Interviewer: The target is a SHIRT domain-containing protein from Bacillota.

Target sequence: DGKNEHVVGTWVFTKDEEYKVTHEFKSGTAGKELPKEVKALLPADQTGKKDGEKVTPTQPEKTEVPVKGGKWVFKNYDKKDATIDKADEHFVGTWVFEEDKTPEPEKEYKVTHDFKSGTAGKELPKEVKALL

Starting nanobody: QVQLQESGGGLVQAGGSLRLSCAVSGSIVSDLFMDWYRQAPGKQRELVASLYDEGYTLYADSVKGRFTITRDNAKNTVYLQMNSLKPEDTAVYYCHALELNYDGSGPTKRYWGQGTQVTVSS

Modelled complex:
Amino acid sequence: DGKNEHVVGTWVFTKDEEYKVTHEFKSGTAGKELPKEVKALLPADQTGKKDGEKVTPTQPEKTEVPVKGGKWVFKNYDKKDATIDKADEHFVGTWVFEEDKTPEPEKEYKVTHDFKSGTAGKELPKEVKALL
Amino acid sequence: QVQLQESGGGLVQAGGSLRLSCAVSGSIVSDLFMDWYRQAPGKQRELVASLYDEGYTLYADSVKGRFTITRDNAKNTVYLQMNSLKPEDTAVYYCHALELNYDGSGPTKRYWGQGTQVTVSS
Repeated sequence: DGKNEHVVGTWVFTKDEEYKVTHEFKSGTAGKELPKEVKALLPADQTGKKDGEKVTPTQPEKTEVPVKGGKWVFKNYDKKDATIDKADEHFVGTWVFEEDKTPEPEKEYKVTHDFKSGTAGKELPKEVKALL
Repeated sequence: QVQLQESGGGLVQAGGSLRLSCAVSGSIVSDLFMDWYRQAPGKQRELVASLYDEGYTLYADSVKGRFTITRDNAKNTVYLQMNSLKPEDTAVYYCHALELNYDGSGPTKRYWGQGTQVTVSS
């Protein structure tokens, strides 16, 4: 890389190693996986980092994502910053699902709605599989 | 590849309306997550509106009730209807798209338009 240009004269420049900052998102809500809308917010790698450089994770462009039944909310990364120590740095950000406060009132049917796809198409499912 | 071209900006009196358009080429607009951002001079770029699947939307608090984001799949275009405009809405407005990385490999791709100026006079 150009940064490693040789020092003229009595010493030798070594090529500077470059490191990255990478990101990952995870769900902080048991039983719920992150939807594609949240996955799409994963920040790009930060490149060109040097040993000893203090780095911070890139914040997602949006911190709330509305979906059916509620919204996903970004909480925080696992650490606020790090210092490059001859290795890439990786940050894990947590999103949690917040349910809508007032879902449609539903009568207590005696029948449960632990439905599978297919035959259930006629059902109006509250919490069920419309998630995909 | 994906290109975004904004139009519809201009000068308008406070209280007036404008509709911005963002024509998408190189992809089908419904395959993208579309947003509008704006940047006033000397300020950081801020999110204005987002459009998600099934018609879900997100708006900045400063524009809720006045701005509406919509999509016309047949024209491959996203709109921002801006009503009850205020001088503080003066900014360059940018169309933005996220291309979902379906298989999770690599970073999500992001595309920006060149921007369209909106100036609201008092």

Designer: All structures and binding effects here are model predictions, not experimental findings.

Interviewer: What does D53T do, in the nanobody's CDR2, numbering sequentially along each chain?

Designer: Predicted affinity falls. Asp53 forms a salt bridge with the target's Lys36, though it also sits near the like-charged Glu37. Neutral threonine gives up both the attraction and the repulsion, and the mutant has no reliable pose. The starting design remains the current lead.

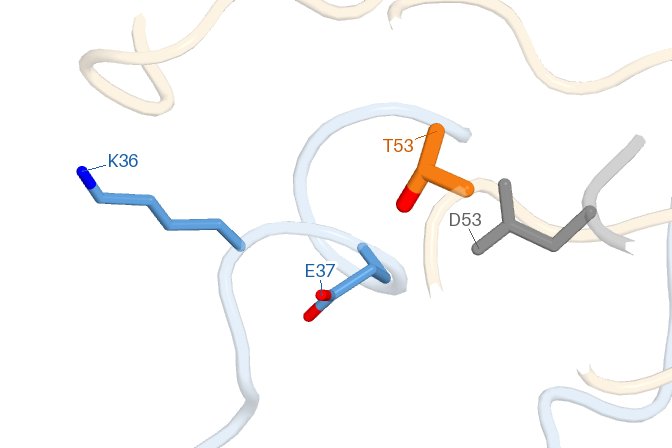
D53T beside target Lys36 and Glu37, with the old side chain gray, the new one orange and target residues blue. In every panel, a dashed line is a polar contact in that particular model; only those that persist from model to model count as bonds in the text.

Interviewer: And Y52K, next door?

Designer: That is expected to be a much weaker binder, with no dependable placement. Tyr52 rests against the target's Glu37, Val65 and Pro66. Lysine could in principle pair with the glutamate, but probably cannot replace the ring's broad surface.

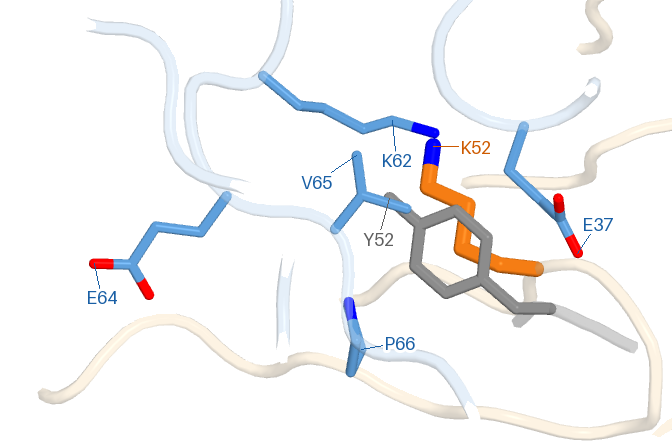
Y52K overlaid on the lead's pose, near target Glu37, Val65 and Pro66.

Interviewer: What about D53H?

Designer: Predicted affinity falls sharply, and the pose becomes uncertain. Histidine is bulkier than aspartate and has no negative charge to offer the target's Lys36; either difference could matter.

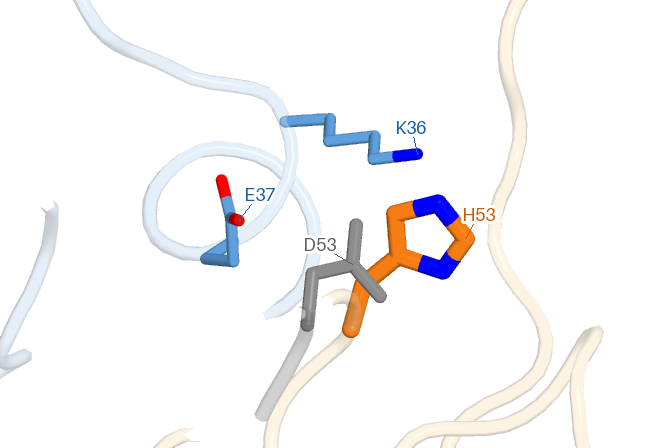
D53H overlaid on the lead's pose, beside target Lys36 and Glu37.

Interviewer: How do L100V and R110S fare together in CDR3?

Designer: The pair is expected to bind far more weakly and finds no convincing pose. Leu100 lies against Lys36 and Ala40 on the target's helix. Arg110 forms a salt bridge with target Glu61 and hydrogen-bonds to the backbone of Leu41 and Leu42. Both replacements have less reach, but their effects cannot be separated.

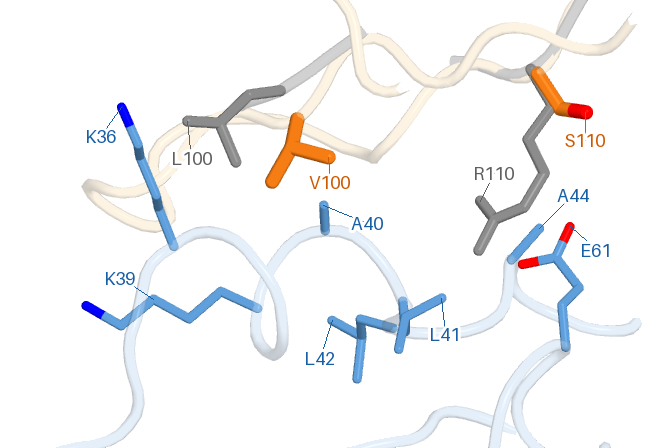
L100V and R110S overlaid on the lead's pose, near target Lys36, Ala40, Leu41, Leu42 and Glu61.

Interviewer: What happens with T108V, also in CDR3?

Designer: There is a large fall in predicted affinity, with no trustworthy pose. Thr108 touches the target's Ala40 and hydrogen-bonds to its backbone. Valine has nearly the same shape without the hydroxyl, which suggests that the hydrogen bond matters.

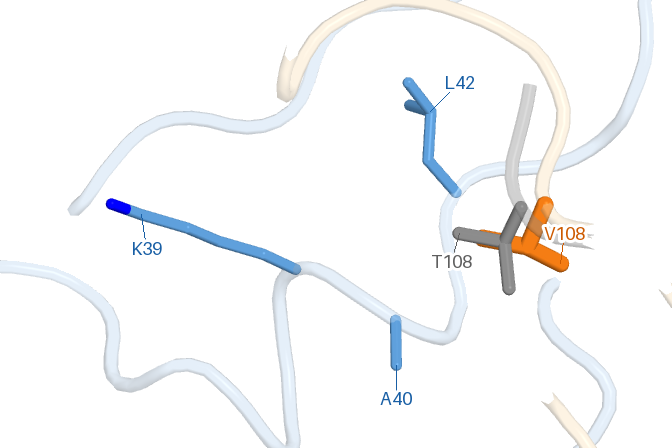
T108V overlaid on the lead's pose, near target Lys39, Ala40 and Leu42.

Interviewer: And S50N in CDR2?

Designer: It is expected to be a much weaker binder. Ser50 nestles against the target's Lys62 and hydrogen-bonds to it, whereas the mutant cannot be placed with confidence. Asparagine can also form hydrogen bonds, so its greater size may be the problem.

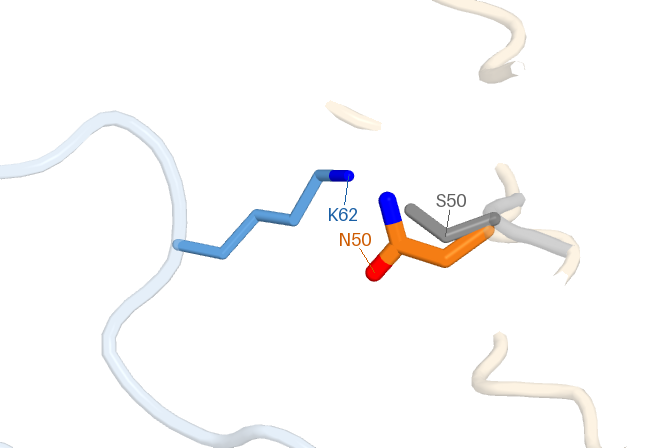
S50N overlaid on the lead's pose, beside target Lys62.

Interviewer: What does Y52V give?

Designer: A steep fall in predicted affinity, and an unresolved pose. Valine is hydrophobic, but likely too short to span the target's Glu37, Val65 and Pro66 as tyrosine does.

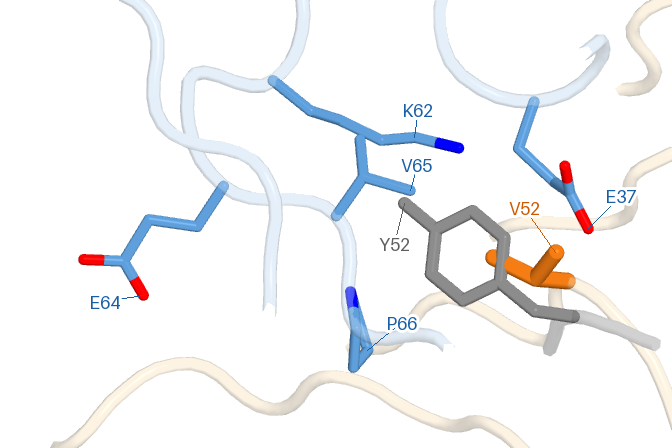
Y52V overlaid on the lead's pose, near target Glu37, Val65 and Pro66.

Interviewer: How about P107V in CDR3?

Designer: Predicted affinity falls a long way. Pro107 leans on the target's Ala44, while the valine mutant has no clear binding mode. That small contact hardly explains so large an effect; the loop's shape may be involved.

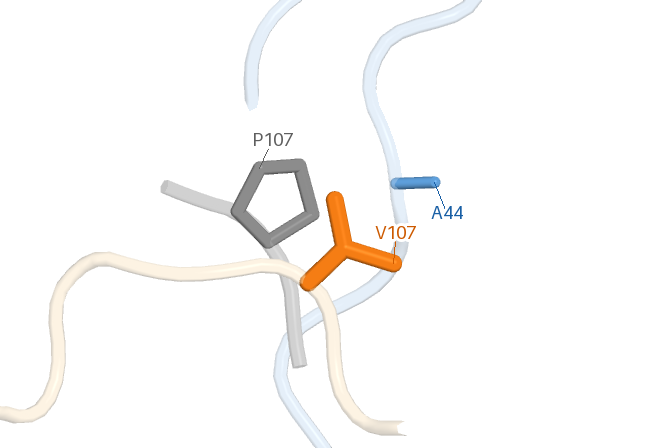
P107V beside target Ala44.

Interviewer: And Y52H?

Designer: Expect a far weaker binder, again without a reliable pose. Histidine keeps a ring, but a smaller, more polar one, which presumably suits the target's Val65 and Pro66 poorly.

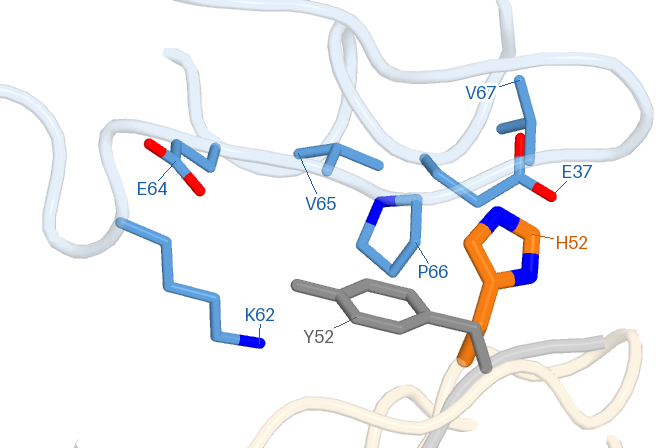
Y52H overlaid on the lead's pose, near target Glu37, Val65 and Pro66.

Interviewer: What about T108I?

Designer: Predicted affinity falls steeply, and the placement is doubtful. Like valine, isoleucine has no hydroxyl for the backbone of target Ala40, and extra hydrophobic bulk apparently does not compensate.

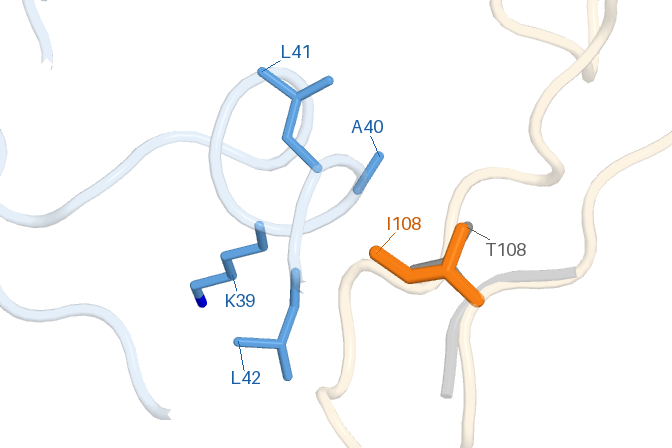
T108I overlaid on the lead's pose, near target Lys39, Ala40, Leu41 and Leu42.

Interviewer: What does H96F do, at the base of CDR3?

Designer: Predicted affinity rises. His96 only grazes the target's Glu61, whereas phenylalanine settles against it, perhaps covering the nonpolar part of that side chain. The pose shifts, and the nanobody's Ser50 stops nestling against target Lys62. This mutant becomes the current lead.

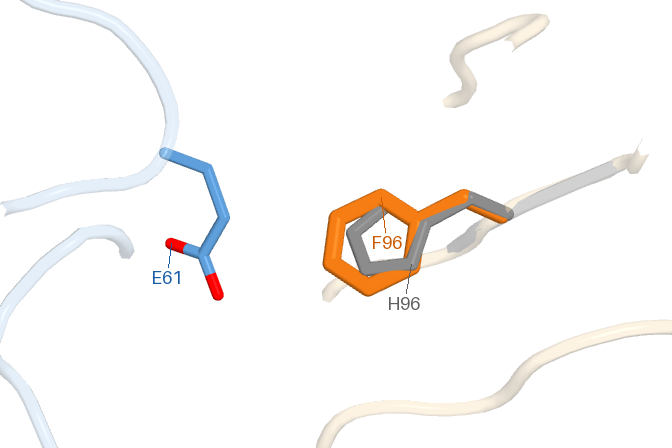
H96F beside target Glu61, with the old binder overlaid on the new pose.

Interviewer: And R110W on that background?

Designer: It is expected to be a much weaker binder, with no credible pose. Tryptophan is large, but cannot reproduce arginine's salt bridge to target Glu61 and is unlikely to match its hydrogen bonds to the Leu41 and Leu42 backbone.

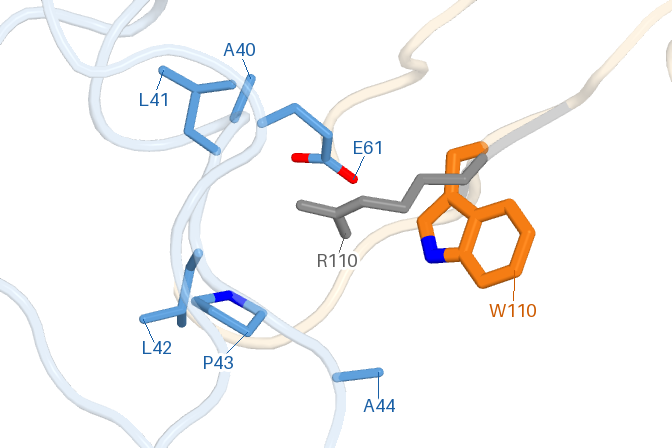
R110W overlaid on the lead's pose, near target Leu41, Leu42 and Glu61.

Interviewer: What comes of combining Y52F with G106Y in CDR3?

Designer: This mutant is expected to be a stronger binder. In the current lead, Tyr52 touches the target's Glu37, Lys62, Val65 and Pro66 and hydrogen-bonds to Lys62. Phenylalanine loses that bond but keeps the packing. Gly106 has no stable contact, and tyrosine there just brushes target Leu42.

As the pose shifts, the nanobody's Tyr56 gains a hydrogen bond to the backbone of target Lys68, while Leu100 leaves target Ala40. Neither substitution can be credited alone, and both carry forward.

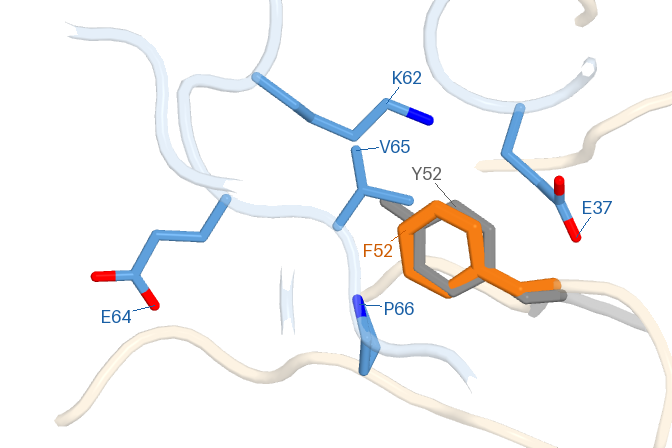
Y52F among target Glu37, Lys62, Glu64, Val65 and Pro66.

Interviewer: What about P107H?

Designer: Predicted affinity rises, making this the current lead. Histidine gives up proline's contact with target Ala44 and makes no lasting one of its own. The pose moves, though, bringing the nanobody's Asp53 against target Glu37, and Leu100 against Lys39 and Ala40. The benefit looks indirect, and the contacts do not explain why histidine helps where valine hurt an earlier lead.

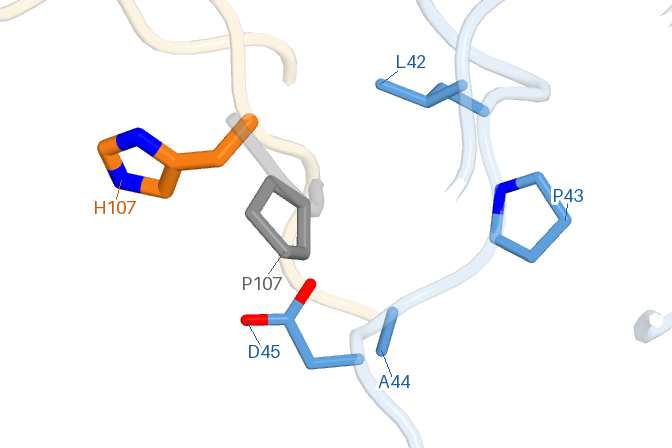
P107H near target Leu42, Pro43, Ala44 and Asp45.

Interviewer: And F52D?

Designer: A much weaker binder is expected. The ring's packing disappears, and aspartate puts a negative charge near the target's Glu37. In the shifted pose, the nanobody's Tyr37, Ser50 and Leu58 gain contacts with target Glu61, Lys62 and Glu64, respectively. But Phe33, Asp53 and Leu100 each lose a contact with the target's helix.

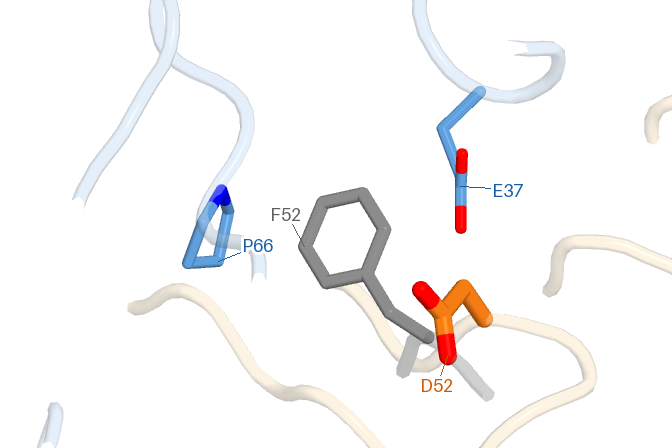
F52D near target Glu37 and Pro66, with the old binder overlaid on the new pose.

Interviewer: How does D53T behave in the current lead?

Designer: Predicted affinity falls sharply. Here Asp53 lies against the target's Glu37 despite their like charges, and threonine holds no steady contact. The pose shifts, separating the nanobody's Phe33, Phe52 and Leu100 from target Lys36, Glu37 and Lys39, respectively. Aspartate may help seat the binder on this helix, even without its original salt bridge.

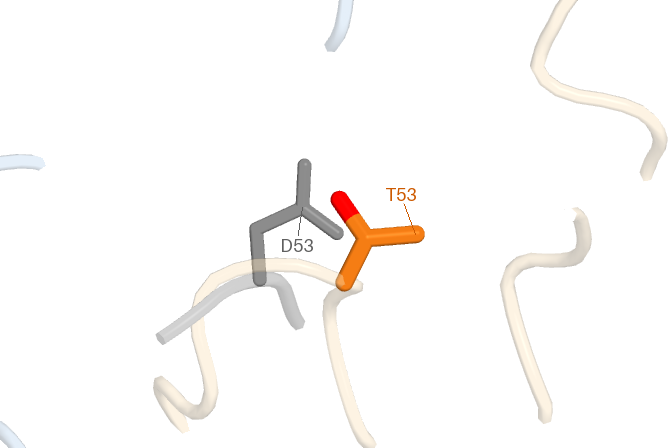
D53T, with the old binder overlaid on the new pose.

Interviewer: And D53T together with I28T in CDR1?

Designer: That pair is also expected to bind far more weakly. Position 28 makes no consistent target contact with either residue, and Thr53 only skims target Glu37. The pose moves, and the nanobody's Phe33, Phe52 and Tyr56 lose their packing against target Lys36, Glu37 and Lys68, respectively. D53T alone could account for the fall.

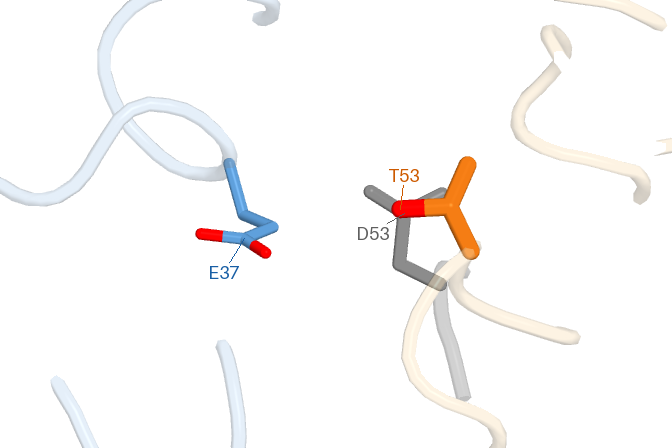
D53T beside target Glu37.

Interviewer: What does S105T do in CDR3?

Designer: Predicted affinity is essentially unchanged. Neither serine nor threonine engages the target steadily, so the extra methyl probably has little to act on. The current lead stays.

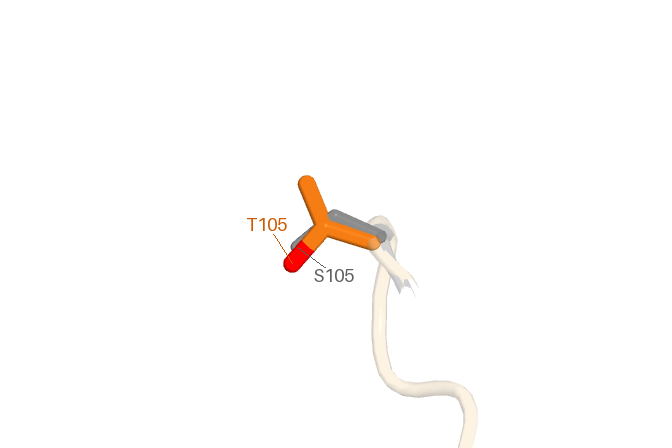
S105T, with no target residue close enough to draw.

Interviewer: Which design comes out best overall?

Designer: The one carrying Y52F, H96F, G106Y and P107H. It is expected to be a much stronger binder than the starting nanobody, and its interface is modelled with confidence.

Final sequence: QVQLQESGGGLVQAGGSLRLSCAVSGSIVSDLFMDWYRQAPGKQRELVASLFDEGYTLYADSVKGRFTITRDNAKNTVYLQMNSLKPEDTAVYYCFALELNYDGSYHTKRYWGQGTQVTVSS

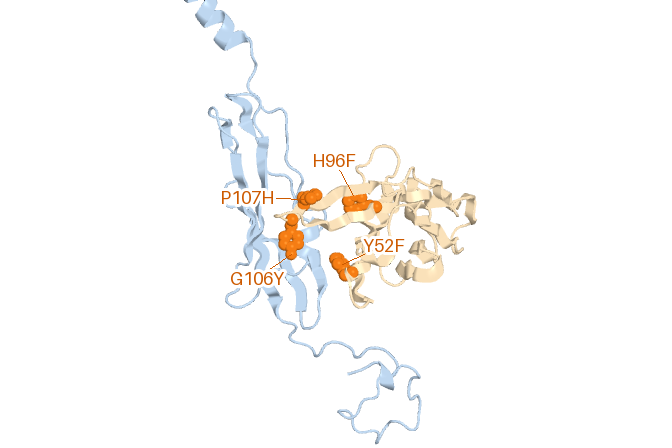
The final complex, with the target pale blue, the binder pale orange and side chains that differ from the start as orange spheres.

Interviewer: So what does this target want from a binder?

Designer: The predictions favor hydrophobic cover on its helix, from Lys36 to Leu41, supplied by the nanobody's Phe33, Leu98, Leu100 and Tyr106. They also favor six-membered aromatic rings: Phe52 spanning the target's Glu37, Lys62, Val65 and Pro66, Tyr56 along Pro66 to Lys68, and Phe96 against Glu61.

Polar partners appear to anchor that packing. The nanobody's Thr108 offers a hydroxyl to the backbone of target Ala40, Arg110 links Glu61 with the Leu41 and Leu42 backbone, and Asp35 pairs with Lys62, which Leu47 also touches. Small serine is preferred over asparagine at binder position 50, aspartate at 53 despite the nearby like charge, and histidine at 107, apparently for indirect reasons.

The predictions argue against small, charged or more polar replacements for the ring at 52, threonine or histidine at 53, valine at 107, hydrophobic substitutes for Thr108, and giving up Arg110.